# An antibody against a Lactobacillaceae GTP cyclohydrolase

How do you grip a surface that is part acid, part grease and part exposed backbone? This site, on a GTP cyclohydrolase from Lactobacillaceae, sets a strand dotted with aspartates beside a hydrophobic loop, and a binder has to give each something in return for the water it displaces.

Here is the target: MFENNRNRFATYGVIAQIPGELIDQVWSIIDNNLQGIFPLGQTLAFQLTNHNGTISYDYIQDNDVVASFDTDFPSDPGYPDLLLAYDDGENQTILLPDEANNN

And here is the starting antibody Fv: VH: EVQLVQSGAEVKKPGESLKISCKGSGYKFTYRPIGWVRQMPGKGLEWMGVIYPHESDTRYSPSFQGQVTISADKSISTAYLQWSSLKASDTAMYYCARVTLLYYFGNELPYLDVWGKGTTVTVSS VL: QSVLTQPPSASGTPGQRVTISCSGSSSNSGFSIAYWYQQLPGTAPKLFIYRNDERASGVPDRFSGSKSGTSASLAISGLRSEDEADYYCAADDLSLGVVVFGTGTKVTVL

This is the structural model for those sequences.
């Protein structure tokens, strides 16, 4: 899952709320820090938290923080609390949780 | 409840082999690294190394590289610490601990959120 | 060279504030995050402080952490007899990519 040889997308809901740099950071985390280290299922969850004015991504599995990724990107109260990454076997998409129910 | 259950105390002679275990329960074992920490009698804590059970990647502290083997059997949620030939200086308490990773500006910073109760290893003639 | 130095002991009476320092060498100047572990006598260590100043779940708010440069500090306000333990700081040695524990501080409640 999440092999870096597939088409990668973000939903309009994600693009509207989050800068492209933070979207790119999710893919960088998957490729450089998760792949081969952790088992990757079809859906990955990333919690956004504010640590001293900057965004941290918490990689969540079964309501547990597995790993945390501090960034230098400023936090913004308009950012969502959670992002999902979904791999349907052909396409990989970053989406909001409420978009996962709109198939 | 998350628990790490370590194998019982061991009394050994120099030159003998030993494999001690750490069984994780209450979480998905392959989703967390397991670290090993030595504490010699009356001394502080020493980092030995870590295993990432998914593909059995291991990383050793330089002081322990080639001195011990860290392994895991993910089918039974168990990590191992192993010596091929024990020395009297291996007499210590050995802890396993579950790791949470913090990546801080590209640097991996593990911390130990759940600890086993330890396994006492005594090596004497 | 990968040394985190702590005072070997600290003491106080119940209700006092005790502060434990954790000092890195120049080779540790690359670490930015300190962690603190409590080890009660005869027991395994327990995570108390992570990310310099965040308390682990169940840790009383009288424990606080801070970090400035290559120096970290753990403070215990309102010292209680159950706080008598060994306390270890920990950090990553960025030059070696390994965890380093501090030398440890035995806290005694008088």
């Amino acid at each position: 899952m999440f092999e870096n040889n597939r088409n990668r997308f973000a939903t309009y809901g994600v693009i509207a709320q989050i800068p492209g740099e933070l979207i790119d950071q999710v893919w960088s985390i998957i490729d450089n820090n998760l792949q081969g280290i952790f088992p990757l299922g079809q859906t990955l969850a990333f919690q956004l938290t504010n640590h001293n004015g900057t965004i941290s991504y918490d990689y969540i599995q079964d309501n547990d923080v597995v790993a945390s990724f501090d960034t230098d990107f400023p936090s913004d109260p308009g950012y969502p609390d959670l992002l999902l990454a979904y791999d349907d076997g052909e396409n990989q998409t970053i989406l909001l949780p409420d978009e996962a129910n709109n198939n | 409840e998350v628990q790490l259950v370590q194998s019982g105390a061991e009394v050994k002679k120099p030159g003998e082999s030993l494999k001690i275990s750490c069984k994780g329960s209450g979480y998905k074992f392959t989703y967390r690294p397991i670290g090993w920490v030595r504490q010699m009698p009356g001394k502080g804590l020493e980092w030995m190394g870590v295993i990432y059970p998914h593909e059995s990647d291991t990383r050793y502290s330089p002081s322990f590289q080639g001195q011990v083997t860290i392994s895991a059997d993910k089918s039974i949620s168990t990590a191992y610490l192993q010596w091929s030939s024990l020395k009297a200086s291996d007499t210590a308490m050995y802890y396993c601990a579950r790791v949470t990773l913090l990546y801080y500006f590209g640097n991996e910073l593990p911390y130990l959120d759940v600890w086993g109760k330890g396994t006492t290893v005594t090596v004497s003639s | 060279q990968s040394v985190l130095t702590q005072p070997p002991s600290a003491s106080g009476t119940p209700g006092q504030r005790v502060t434990i320092s954790c000092s890195g060498s120049s080779s540790n100047s690359g670490f930015s995050i300190a962690y603190w572990y409590q080890q009660l006598p005869g027991t395994a260590p327990k995570l108390f402080i992570y990310r310099n100043d965040e308390r682990a779940s169940g840790v009383p708010d009288r424990f606080s952490g801070s970090k400035s440069g290559t120096s970290a500090s753990l403070a215990i306000s309102g010292l209680r007899s159950e706080d008598e333990a060994d306390y270890y700081c920990a950090a990553d040695d960025l030059s070696l990519g390994v965890v380093v524990f501090g030398t440890g501080t035995k806290v005694t409640v008088l």

HC and LC mark the binder's heavy and light chains, each numbered sequentially, and all other numbered residues belong to the target. Every structure and binding change we will see is computed, with nothing measured. Each variant is built on the working design, the best so far, and compared with it.

## The hydrophobic loop and the strand beside it

We begin with arginine in place of HC Tyr52, which rests on Ile37, and tyrosine in place of LC Arg51, which touches His51, hydrogen-bonds to Ser68 and pairs with Asp70. As a result, much predicted affinity is lost. The model cannot place the antibody reliably, so we keep the starting design. Losing either the hydrophobic contact or the salt bridge could be responsible.

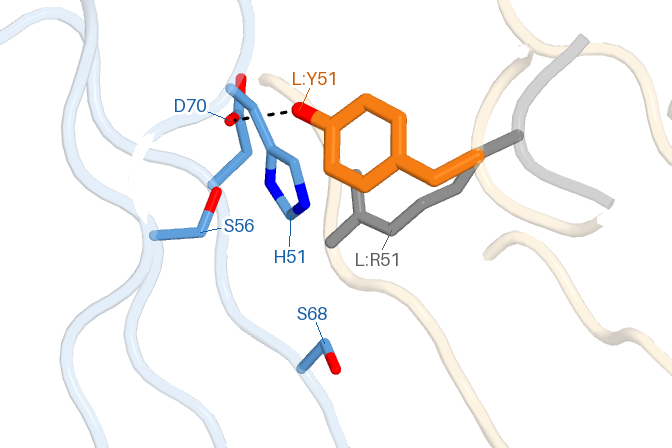
Tyrosine in place of LC Arg51 near His51, Ser68 and Asp70, with the old side chain gray, the new one orange and target residues blue. Each close-up shows one of several predicted models, with close polar atoms joined by dashes; the text goes by what most predictions agree on, which may be fewer bonds.

Next is phenylalanine in place of HC Tyr103, whose ring lies against Asn33 and Phe69 while its backbone bonds to Ser68 and Asp70. Scoring suggests better binding, and this becomes the working design. The contacts persist, so perhaps the hydroxyl was paying to shed water without finding a partner.

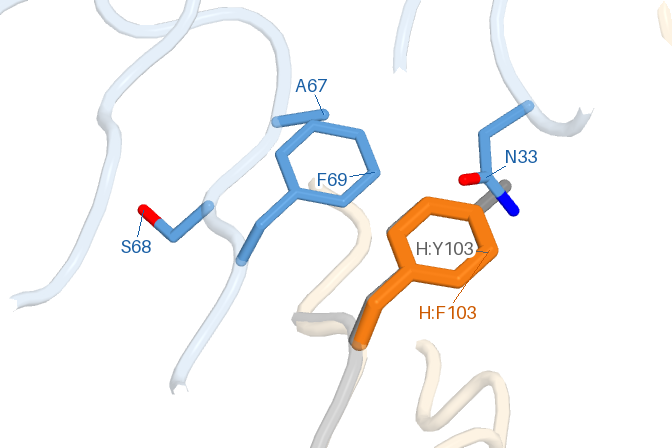
Phenylalanine in place of HC Tyr103, beside Asn33 and Phe69.

Now take glutamate in place of HC Arg32, which forms a salt bridge with Asp64, bonds to the Val65 backbone and leans on Val66. This variant is predicted to underperform the working design badly. No dependable complex emerges, plausibly because the charge reversal turns attraction to Asp64 into repulsion.

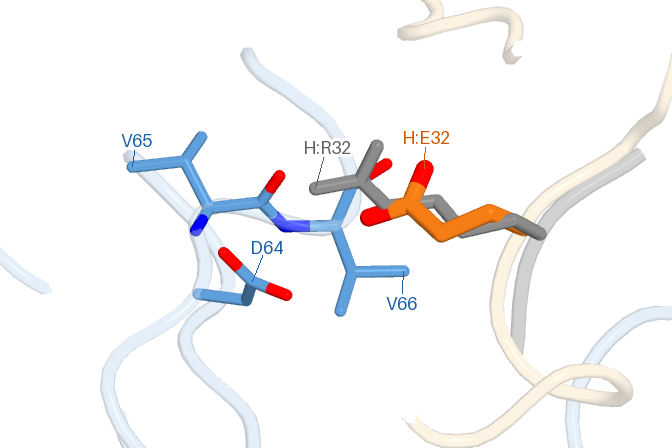
Glutamate in place of HC Arg32, with Asp64, Val65 and Val66.

Next door, we try tryptophan in place of HC Tyr31, which sits against Pro39 and Gln61. With this mutation, predicted affinity falls. The larger ring reaches the same partners, and the contacts leave the loss unexplained.

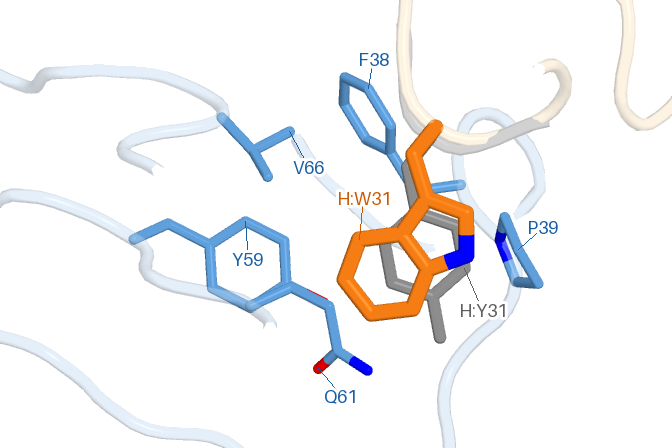
Tryptophan in place of HC Tyr31, near Pro39 and Gln61.

What about methionine in place of HC Leu102, which touches Ser68? Scoring suggests poorer binding. Methionine also touches Ser68, so its more flexible chain may cost more to hold still while adding nothing.

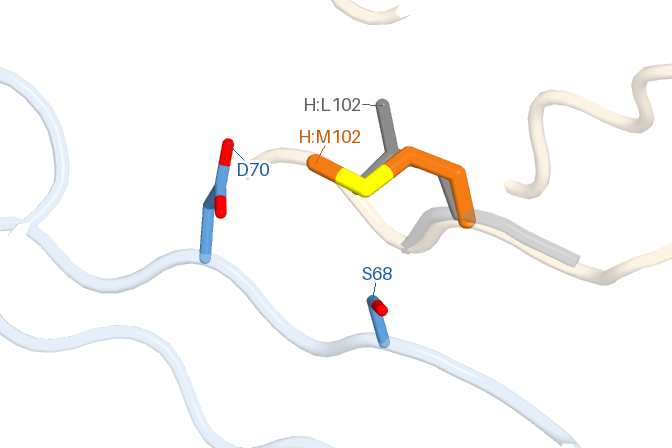
Methionine in place of HC Leu102, with Ser68 and Asp70.

## Around Asp70

This variant has lysine in place of HC Tyr104, which rests on Asp70, and histidine in place of LC Arg51, which touches His51, bonds to Ser56 and Ser68, and pairs with Asp70. It is predicted to underperform the working design. The lysine takes over the salt bridge and the histidine hydrogen-bonds to Asp70, but the serine bonds vanish and HC Phe105 leaves Thr71 and Asp72. Those losses probably outweigh the new pairing.

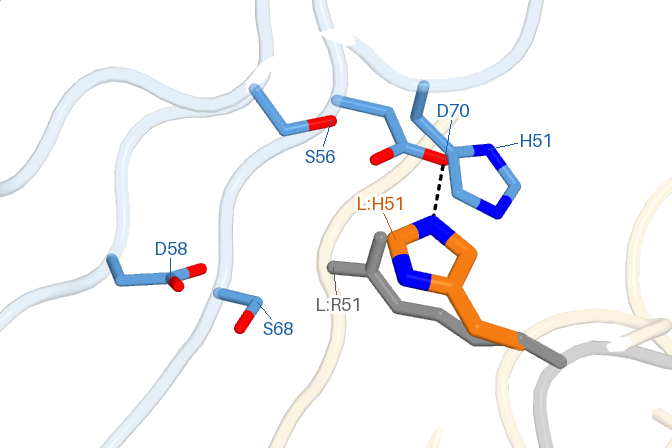
Histidine in place of LC Arg51, among His51, Ser56, Ser68 and Asp70.

Now consider histidine in place of HC Tyr104 by itself, again replacing the ring on Asp70. Predicted affinity rises sharply, and we carry the mutation forward. Histidine keeps the contact and adds a hydrogen bond to Asp70, likely because its compact ring presents a donor at a suitable distance.

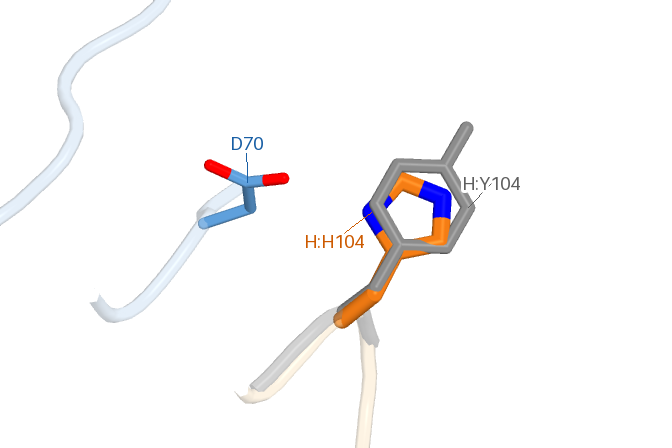
Histidine in place of HC Tyr104, next to Asp70.

Then come asparagine in place of HC Glu55, which touches Gly36, and arginine in place of HC Leu102, over Ser68. Scoring suggests much poorer binding. Yet asparagine bonds to the Gly36 backbone and arginine pairs with Asp70, while HC Phe103 loses a contact it had gained with Ala67. Crowding around Asp70 is possible, but we cannot separate the two mutations.

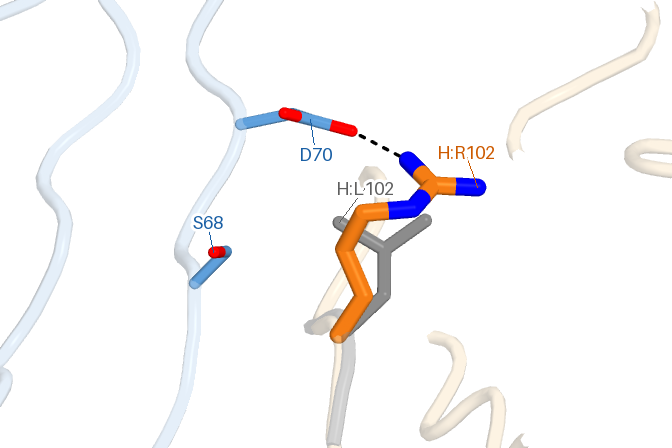
Arginine in place of HC Leu102, with Ser68 and Asp70.

We also try tyrosine in place of HC Phe103, which meets Asn33, Ala67 and Phe69 and makes backbone bonds to Ser68 and Asp70. This reversion is predicted to bind less well than the working design. Again the contacts are unchanged, supporting the idea that the hydroxyl is a burden here.

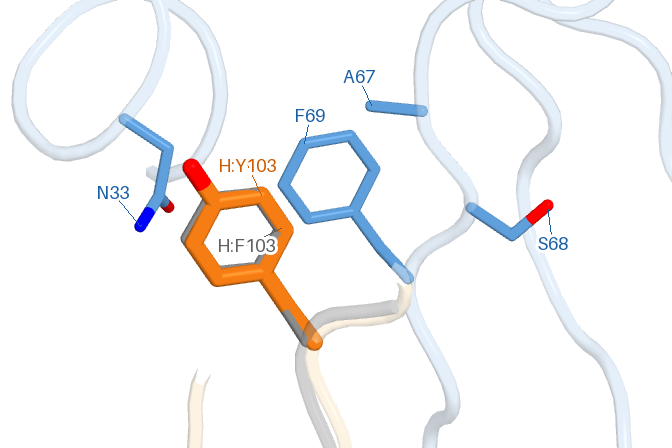
Tyrosine in place of HC Phe103, beside Asn33, Ala67 and Phe69.

## CDR-H1 and the neighbouring contacts

Take valine in place of HC Arg32, the partner of Asp64, Val65 and Val66, with aspartate in place of HC Tyr52, on Ile37. The result is a large loss of predicted affinity. Neither newcomer holds a stable contact, HC Thr30 leaves Pro39, and HC His54 leaves Ile37 and Phe38. The shorter side chains seem to loosen this whole side.

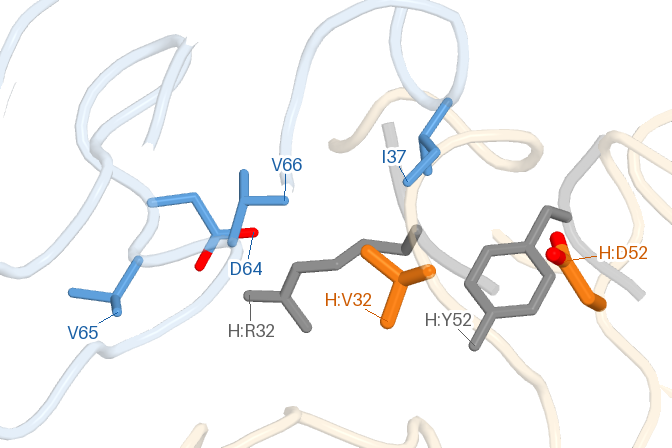
Valine in place of HC Arg32 and aspartate in place of HC Tyr52, with Ile37, Asp64, Val65 and Val66.

Next we have serine in place of HC Lys28, which pairs with Asp62, and methionine in place of HC Pro110, which has no lasting target contact. Scoring suggests better binding, so both enter the working design. Serine bonds to Gln61, and HC Tyr31 gains Phe38 and a bond to the Pro39 backbone, though HC Phe103 loses Ala67. Methionine makes no stable contact either. The loops may settle more favorably, through either mutation.

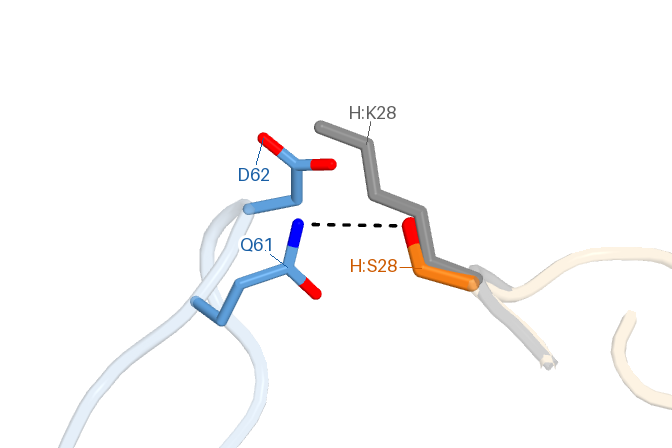
Serine in place of HC Lys28, near Gln61 and Asp62.

Now try phenylalanine in place of HC Leu101, which touches Phe38 and bonds backbone to backbone with Ser68. The variant is predicted to fall short of the working design. It adds Ala67 and a backbone bond to Val66, but HC Thr30 and HC Tyr31 lose contacts, and HC Asp113 comes close to the like-charged Asp64. The ring may be wedging its neighbours out of position.

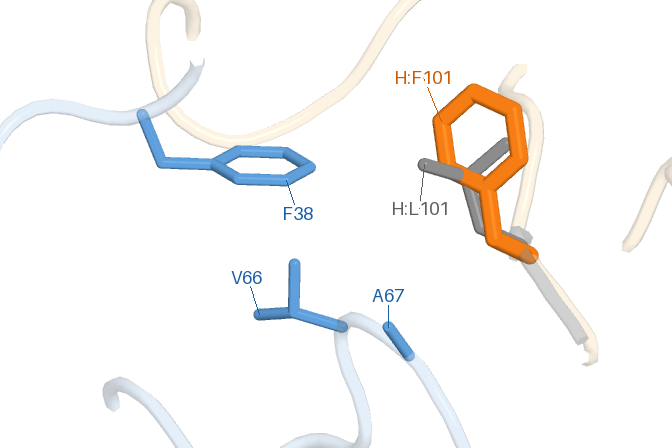
Phenylalanine in place of HC Leu101, with Phe38, Val66 and Ala67.

Here are two conservative mutations: serine in place of HC Thr30, on Pro39, and lysine in place of LC Arg51, which touches His51 and pairs with Asp70. Together they lower predicted affinity. Serine keeps Pro39, but lysine only grazes its partners, hinting that arginine's reach and flat head matter beyond its charge.

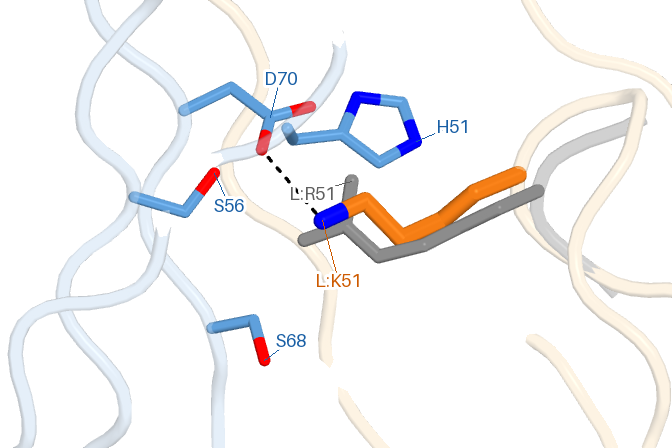
Lysine in place of LC Arg51, near His51 and Asp70.

Another pair is isoleucine in place of HC Arg32, on the Asp64 to Val66 stretch, and serine in place of HC Tyr52, on Ile37. Scoring suggests poorer binding. Isoleucine touches Asp64 without answering its charge, while serine and HC His54 both lose Ile37. New contacts with Asp62 and Ala67 elsewhere apparently fail to compensate.

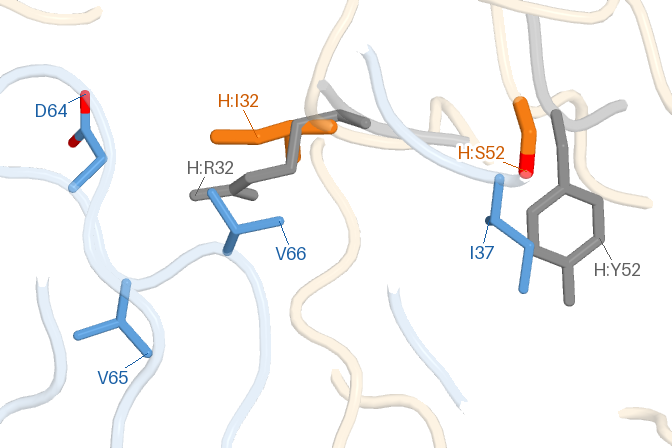
Isoleucine in place of HC Arg32 and serine in place of HC Tyr52, with Ile37, Asp64, Val65 and Val66.

Then we take valine in place of HC Arg32 and asparagine in place of LC Arg51, replacing partners of Asp64 and Asp70 respectively. This binder is predicted to trail the working design by a wide margin. Its placement is uncertain, probably because both salt bridges are removed at once.

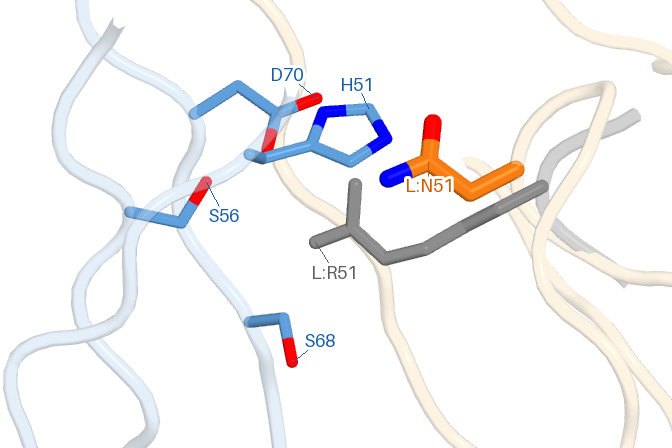
Asparagine in place of LC Arg51, near His51, Ser68 and Asp70.

Now consider valine in place of HC Pro33, which has no lasting target contact, and serine in place of HC Glu55, against Gly36. As a result, predicted affinity is gained, and we keep both. Valine reaches Phe38, while serine only brushes Gly36 and Ile37. HC Ser28 shifts from Gln61 to Asp62 and HC Leu101 adds a backbone bond to Val66, though HC Thr30 loses Pro39 and HC Tyr31 loses Phe38. The new hydrophobic contact could help, as could removing an acid near an acidic target.

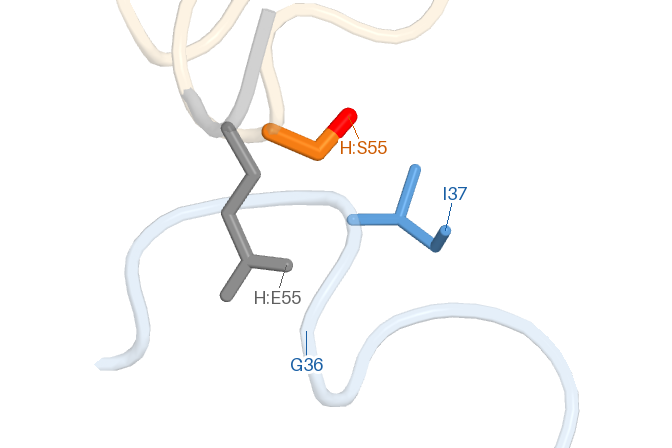
Serine in place of HC Glu55, beside Gly36 and Ile37.

## What the target wants

The best design overall carries HC Ser28, Val33, Ser55, Phe103, His104 and Met110. Its modelled interface is confident, and its predicted binding is far better than at the start.

Its sequence is: VH: EVQLVQSGAEVKKPGESLKISCKGSGYSFTYRVIGWVRQMPGKGLEWMGVIYPHSSDTRYSPSFQGQVTISADKSISTAYLQWSSLKASDTAMYYCARVTLLFHFGNELMYLDVWGKGTTVTVSS VL: QSVLTQPPSASGTPGQRVTISCSGSSSNSGFSIAYWYQQLPGTAPKLFIYRNDERASGVPDRFSGSKSGTSASLAISGLRSEDEADYYCAADDLSLGVVVFGTGTKVTVL

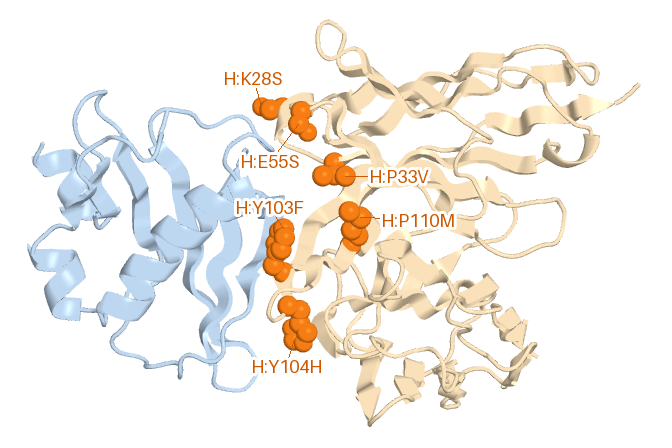
The final complex, with the target pale blue, the binder pale orange and side chains that differ from the start as orange spheres.

The predictions favor a CDR-H3 that pairs its backbone with the Val66 to Asp70 strand. There they prefer leucine at HC 101 and 102, a ring without a hydroxyl at HC 103, and histidine at HC 104 to bond with Asp70. They favor arginine at HC 32 for Asp64 and at LC 51 for Asp70, although the latter was only ever changed alongside another residue.

Over the Ile37 to Pro39 loop, the favored cover comes from HC Tyr31, Val33, Tyr52 and His54. The evidence for HC Val33 and Tyr52 comes from paired mutations, as it does for HC Ser28, Ser55 and Met110, and HC His54 was never varied.

The predictions argue against an acid at HC 32 and bigger rings at HC 31 or 101. They also caution against trusting a salt bridge for its own sake, since both variants that brought a new positive charge to Asp70 were predicted to bind worse.